# Mutating a minibinder against a DUF1292 protein

The target is a DUF1292 domain-containing protein from Tissierellia.

Target sequence: MPEKHIFYDALGNEIEFVVKAKFNFDDQEYVALLPAKEIDALTYILKIEMNDDGEEVLVHVDDEELEEATDIYEEIIKNHLQ

Starting binder sequence: MIYALRISKEAIEPLRQFARERGINVRFVERGDEYYAEVEGDEDEAYRRYFLFLRFLQENGLDFEMFPKKQ

Co-folded model of the target and the binder:
């Protein structure tokens, strides 16, 4: 079964996602997340960073970087479908 | 129920216009050099508005942060 994981908004509310993949590319760590409660939800590919306050955060990936990360994600998913 | 997006300053006006076009109330909060967009509704509506705004930010290349650990 896909693993569900709790993430938090800026107020500490729980936001539930399915973690589809975690991977590294070019010394950056990425996660592919699917909202657990949304029908027809899109998979979000975000990167994990440490902000200036020392907090681990998930941030937006720009379009060029996202294209590369998406290619890696799709390859991972194809390998798991076997 | 209130959900909050931690956003860049550059996201404020685009998100304000997006919300206005859809008749969605949004409250922007500035604390130091940090910016937040707060959405309100009953549990299901606030949740839906949060993701609607998140998708808008993603599609328009506007910065936001989510938290893997409770703050």
């Amino acid at each position: 079964m896909p693993e569900k994981h709790i993430f938090y908004d800026a107020l500490g509310n729980e936001i539930e996602f399915v973690v589809k993949a975690k991977f590294n590319f070019d010394d950056q760590e990425y996660v592919a997340l699917l909202p657990a409660k949304e029908i027809d939800a899109l998979t979000y590919i975000l990167k994990i960073e440490m902000n200036d306050d020392g907090e681990e955060v998930l941030v937006h990936v720009d379009d060029e970087e996202l294209e590369e990360a998406t290619d890696i994600y799709e390859e991972i998913i194809k390998n798991h479908l076997q | 129920m209130i959900y909050a997006l931690r956003i860049s300053k550059e996201a404020i006006e685009p998100l304000r216009q997006f919300a206005r076009e859809r008749g969605i109330n949004v409250r922007f909060v500035e604390r130091g050099d940090e910016y937040y967009a707060e959405v309100e509704g009953d549990e299901d509506e606030a949740y839906r508005r949060y993701f609607l705004f998140l998708r808008f930010l993603q599609e328009n290349g506007l910065d936001f942060e989510m938290f893997p650990k409770k703050q």

All structures and binding outcomes described here are computed, not measured.

## The binder's strands and their neighbors

Round 1 introduces R6K+E34R, in the binder's first and third strands, and predicted affinity is higher. Binder E34 places a negative charge near target D53, whereas R34 forms a salt bridge with it. K6 keeps the old arginine's bridge to target D53 but loses the one to E55. Turning repulsion into attraction is the likely benefit, although the mutations are not tested separately. This design becomes the running best.

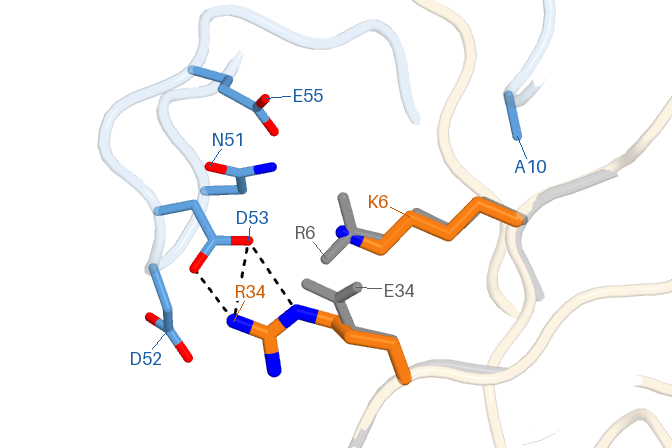
R6K+E34R near target D53 and E55, with old side chains in gray, new ones in orange and target residues in blue. Only one of the repeated predictions is pictured each time, with dashes for its possible hydrogen bonds; the text follows the consensus of the predictions, so the two can differ.

Round 2 tries Q58Y+L62G+E65K, which is predicted to bind far more weakly and is dropped. In the running best, Q58 in the second helix hydrogen-bonds to the backbone of target I45, loop residue L62 grazes target H60, and E65 in the fourth strand hydrogen-bonds to target N51. The variant cannot be placed reliably, so disruption of those bonds is only a possible cause.

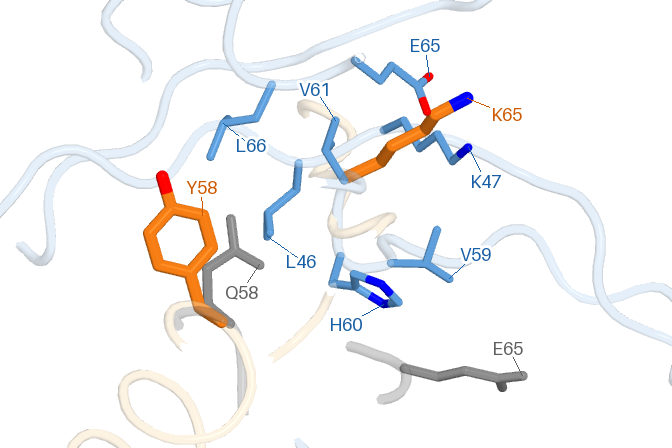
Q58Y and E65K laid onto the earlier pose, near target L46, V59 and H60.

Round 3, A4I+M66S, is expected to hurt greatly and is set aside. Binder A4, in the first strand, makes backbone hydrogen bonds with target D9 and A10 and touches L11. Binder M66, in the fourth strand, rests against target F17 and L58. No trustworthy complex emerges, but a small polar serine seems poorly suited to that hydrophobic patch.

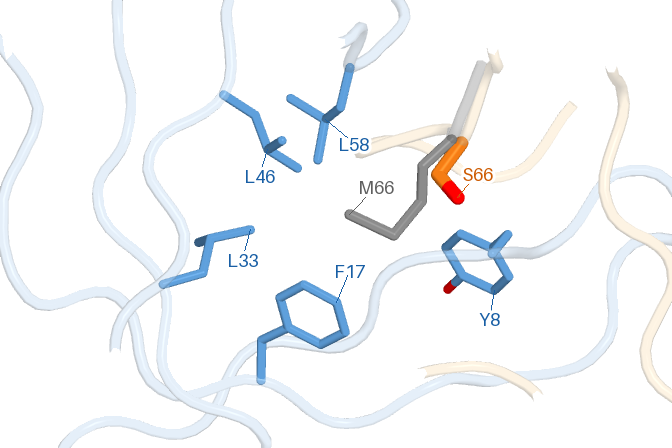
M66S beside target F17, L33, L46 and L58.

With A4Y+Y50A+K70D in round 4, predicted affinity is much lower, and the running best stands. The mutations add bulk beside target L11, remove a helix ring that covers target D9 and I15, and make a tail residue near target Y8 acidic. Any of these could matter, and the pose is too uncertain to tell.

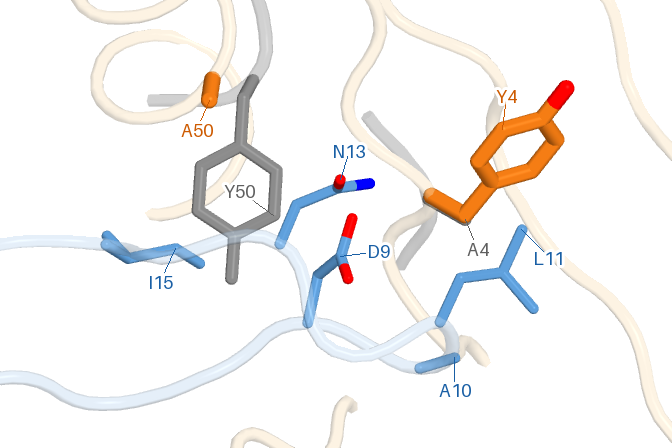
A4Y and Y50A with target D9, A10, L11 and I15.

## The binder's ends and the target's strand edges

Round 5 brings L54M+D63K+P68T, and the design is predicted to bind more tightly. Proline has no backbone NH to donate, while T68, just past the fourth strand, pairs with the backbone of target E56 and makes further hydrogen bonds to that residue. This plausibly extends the strand pairing. Helix residue M54 still meets target Y44, and loop residue K63 gives up aspartate's hydrogen bond to target H60. All three mutations are carried forward.

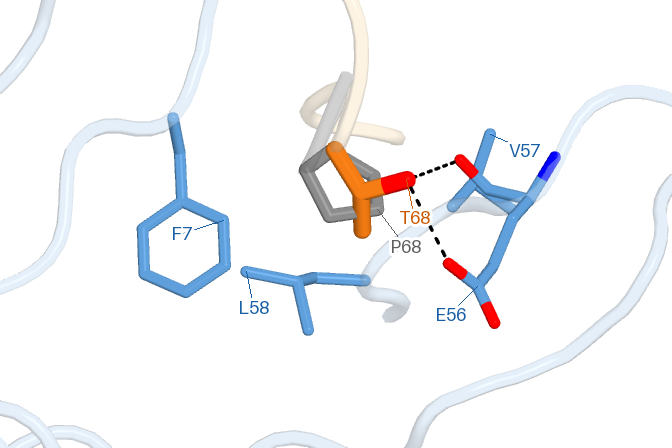
P68T beside target F7, E56, V57 and L58.

In round 6, L62M+K70Q leaves predicted affinity about the same and is not kept. Methionine in the binder's loop only brushes target H60, as leucine does. Q70 stays against target Y8 and hydrogen-bonds to the backbone of G12. Elsewhere, binder E43 gains a salt bridge to target K37 while binder M66 loses target I15, so gains and losses may cancel.

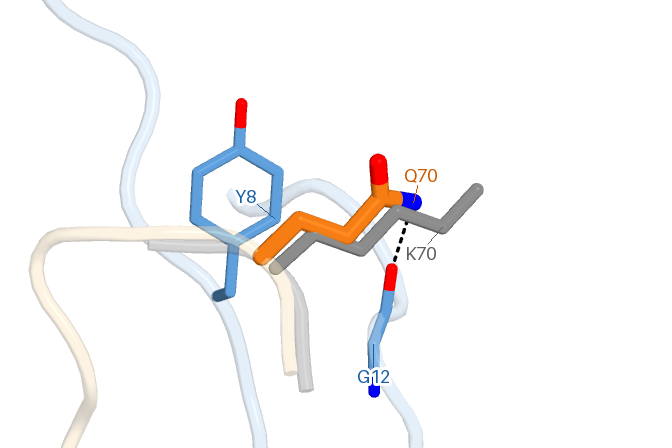
K70Q with target Y8 and G12.

Round 7 tests A4V+R34K, which is expected neither to help nor to hurt, so the running best stays. V4 retains the backbone bonds to target D9 and A10 and adds packing against A10, and K34 still bridges to target D53. Either positive side chain appears to serve at position 34.

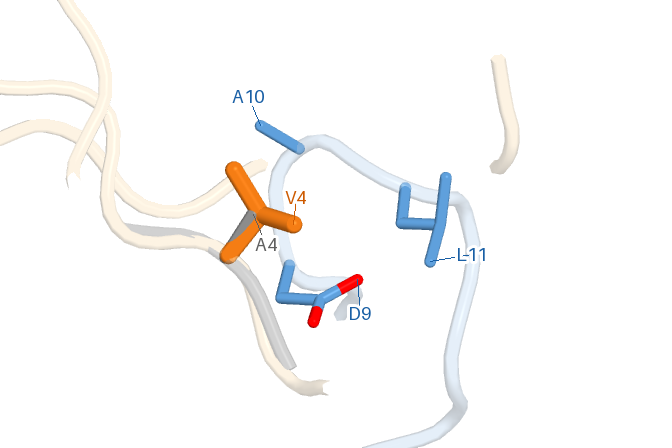
A4V next to target D9, A10 and L11.

For M66A+F67E, in round 8, predicted affinity falls sharply, and the pair is rejected. Both fourth-strand positions keep their backbone bonds, to target L58 and Y8. However, A66 loses methionine's packing with target F7, I15, F17 and L58. E67 loses the ring's contacts, including target Y8, A10 and V57, and puts a negative charge near target E55. Backbone pairing apparently needs the support of hydrophobic side chains.

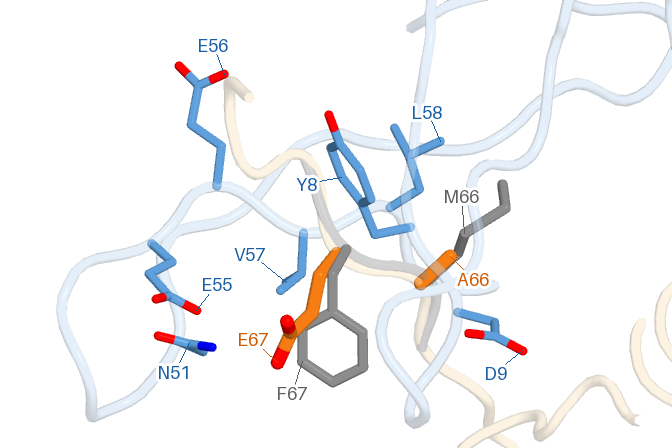
M66A+F67E among target Y8, E55, V57 and L58.

Round 9 combines R55E+F64Y+T68L, which is predicted to bind more weakly and is discarded. Helix residue E55 still touches target L42, and loop residue Y64 still meets target L46 and H60. L68 reaches more hydrophobic surface, including target I48, but keeps only the backbone pairing among threonine's bonds to target E56. Binder M66 also loses target F7 and I15. These losses may outweigh the added packing.

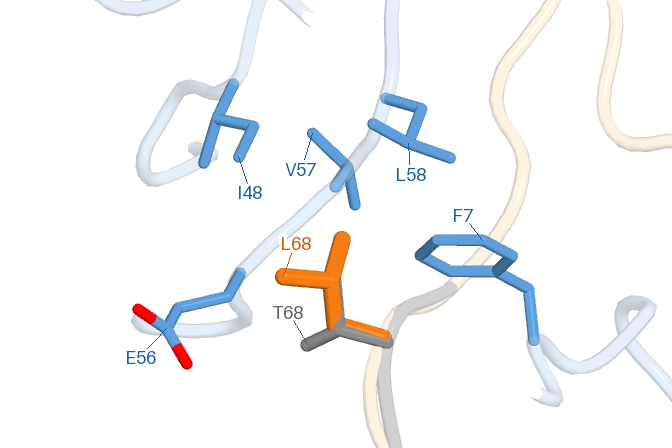
T68L with target F7, I48, E56 and L58.

Round 10 puts I2Q+A4R in the first strand, with little change in predicted binding, and neither is retained. Q2 loses contact with target L11 but keeps its backbone bond to N13. R4 preserves alanine's bonds to target D9 and A10. Position 4 can therefore hold a long side chain, perhaps because its main contribution comes from the backbone.

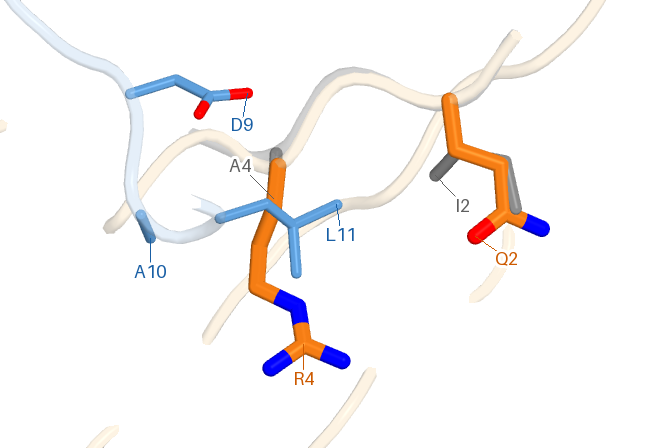
I2Q+A4R near target D9, A10 and L11.

## The second helix and the flanking strands

R48A+Y50A+M66P, in round 11, is expected to hurt severely and goes no further. In the running best, helix residue R48 only skims target E38, while Y50 lies against target D9 and I15. Proline at binder position 66 would remove both methionine's reach and a backbone NH where the strand pairs with target L58. That reasoning rests on chemistry alone, since the variant has no dependable pose.

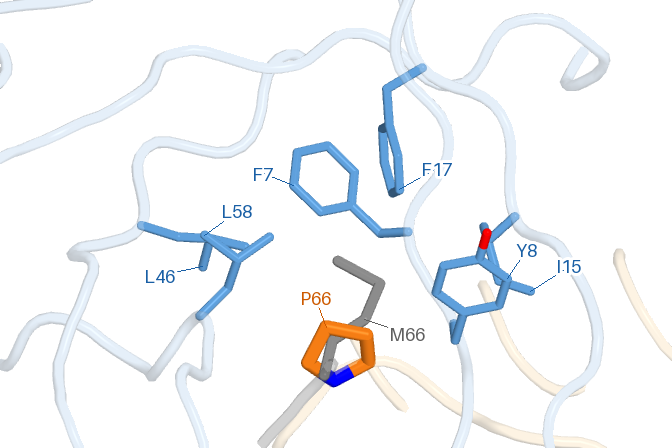
M66P laid onto the earlier pose, among target F7, I15, F17 and L58.

Round 12 makes I2A+K69R, and predicted affinity is essentially level, leaving the running best in place. A2 gives up target L11 but holds the backbone bond to N13. In the tail, R69 stays as marginal to target Y8 as lysine is. Neither original side chain seems to contribute much.

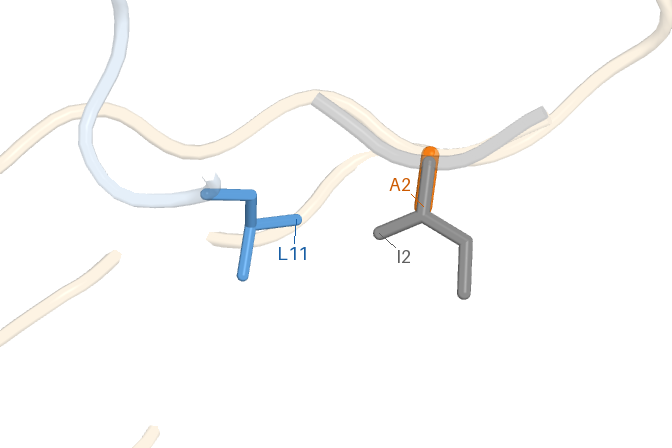
I2A beside target L11.

Round 13 pairs I2E+F51L, which is expected to help and joins the running best. E2 keeps isoleucine's contacts with target L11 and N13. In the helix, L51 still meets target F17 and P35, lets go of I15, and replaces packing against Y44 with a backbone hydrogen bond. Binder R55 now reaches target Y44, and binder F64 reaches target V59. The smaller leucine may let the helix settle better, though its effect is not isolated.

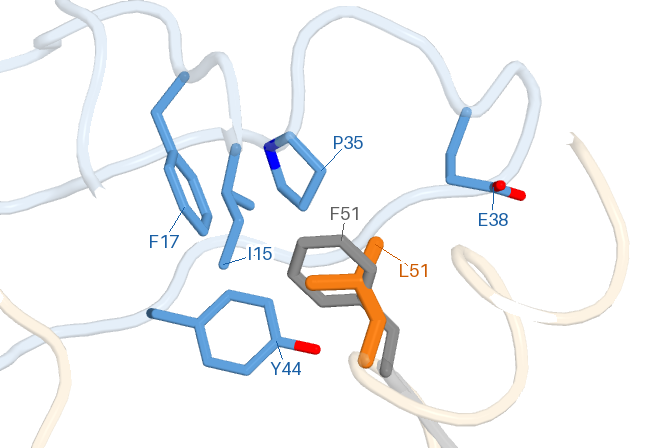
F51L among target I15, F17, P35 and Y44.

## The fourth strand and its loops

After E65P+K70I in round 14, predicted binding is far weaker, and both are dropped. Binder E65 hydrogen-bonds to target N51 and touches V57, while binder K70 lies against target Y8 and G12. The variant's placement is unreliable, but proline could well distort the strand just before M66 and F67.

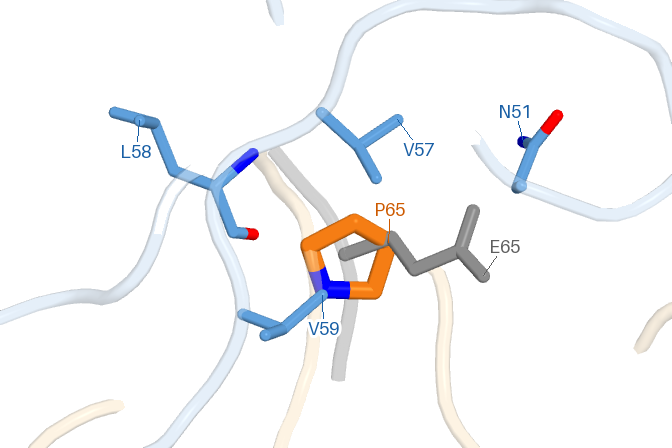
E65P laid onto the earlier pose, near target N51, V57 and V59.

Round 15, F64Y+K70V, lowers predicted affinity and is not adopted. Y64 keeps target L46 and H60 but loses V59, and V70 keeps target Y8 but loses G12. Binder L51 also loses target F17 and its bond to Y44. Both variants containing F64Y fare worse, hinting that the added hydroxyl fits poorly, although each includes other mutations.

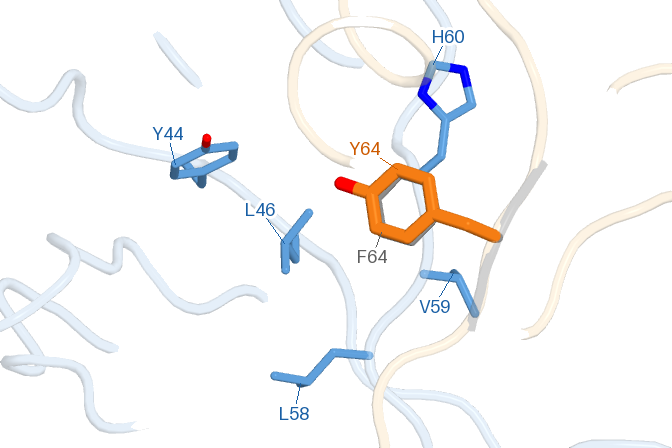
F64Y with target L46, V59 and H60.

In round 16, E65H+F67S is predicted to bind much more weakly, so the running best is unchanged. H65 touches target V59 instead of V57 and lacks the hydrogen bond to N51. S67 retains the backbone bond to target Y8 but none of the ring's packing. Together with round 8, this suggests that the phenylalanine side chain matters.

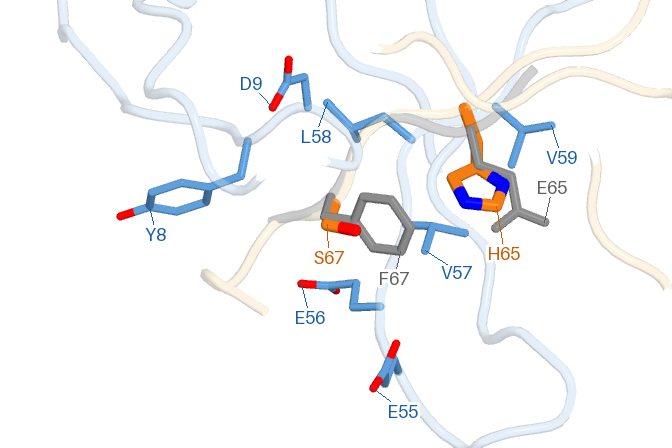
E65H+F67S near target Y8, D9, V57 and V59.

## Across the helix face and the interface rim

Round 17 applies M1R+A4H+R55I, for which predicted affinity is far lower, and none is kept. In the running best, M1 is just within reach of target N13, A4 pairs with target A10, and helix residue R55 leans on target L42 and Y44. The variant yields no credible complex, and the old contacts do not explain so large a drop.

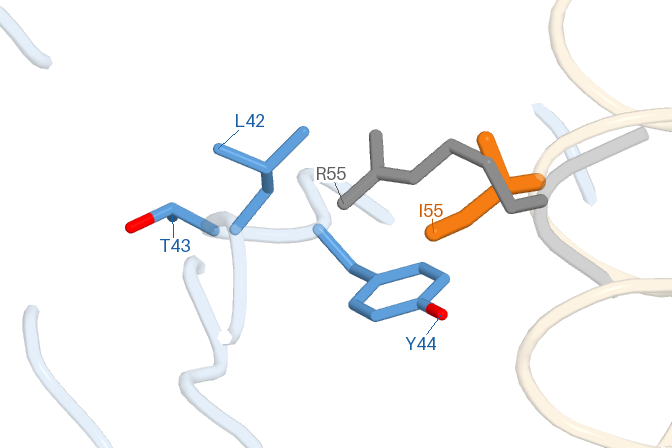
R55I laid onto the earlier pose, beside target L42, T43 and Y44.

Round 18 changes the helix with Y47L+Y50F, which is predicted to bind about as well as the running best and is not taken up. L47 keeps target K37 and adds I15 and I39. F50 covers target D9 and I15 as tyrosine does, so the hydroxyl there looks dispensable.

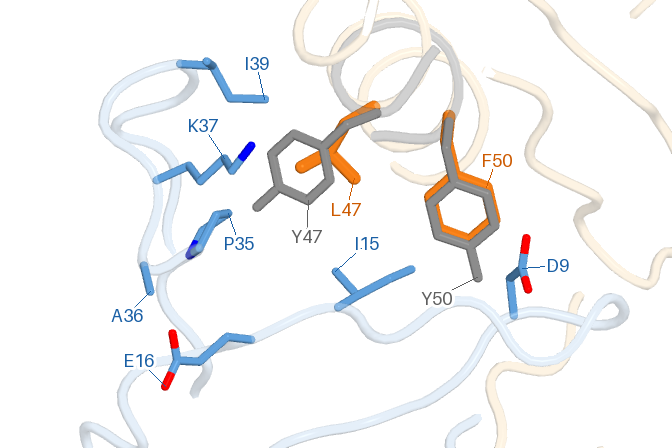
Y47L+Y50F with target D9, I15, K37 and I39.

Y3N+T68N, in round 19, makes no clear difference to predicted affinity, and the running best holds. In the first strand, N3 trades contact with target N13 for a hydrogen bond to D9. N68 preserves the backbone pairing with target E56 and hydrogen-bonds to both H5 and E56. Another small polar residue thus seems able to replace threonine.

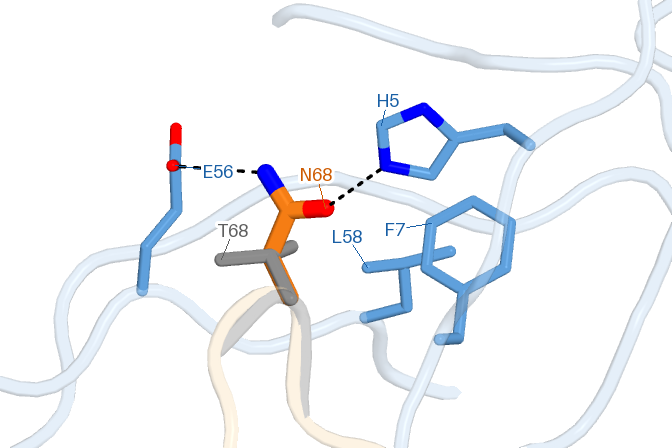
T68N beside target H5, F7, E56 and L58.

## The whole interface

The best design overall comes from round 13. It carries I2E+R6K+E34R+F51L+L54M+D63K+P68T, has a confidently modelled interface, and is predicted to bind far more tightly than the starting binder.

Final binder sequence: MEYALKISKEAIEPLRQFARERGINVRFVERGDRYYAEVEGDEDEAYRRYLLFMRFLQENGLKFEMFTKKQ

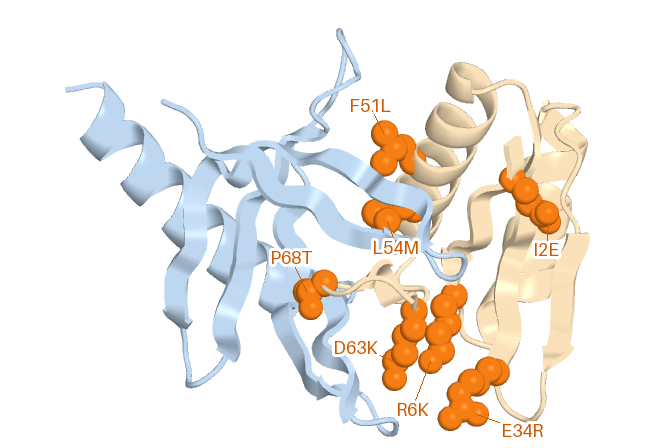
The final complex, with the target in pale blue, the binder in pale orange and side chains that differ from the start as orange spheres.

The predictions favor a fourth strand that pairs with the backbones of target Y8 and L58 and carries large hydrophobic side chains: M66 against target F7, I15, F17 and L58, and F67 against target Y8, A10 and V57. Around these, they favor phenylalanine at binder position 64, a small hydrogen-bonding residue at 68 facing target E56, and a positive charge at 34 facing target D53. On the helix, they favor an aromatic ring at 50 and leucine at 51. Binder position 2 accepts varied side chains, and position 4 accepts alanine, valine or arginine, with the backbone bonds preserved in each case.

The predictions argue against shrinking binder residues 50, 66 or 67, putting proline in the fourth strand, replacing E65, or using tyrosine at 64. Isoleucine, tyrosine and histidine at position 4 also appear only in designs with much lower predicted affinity. Because every round changes several residues, each single-position preference remains an inference.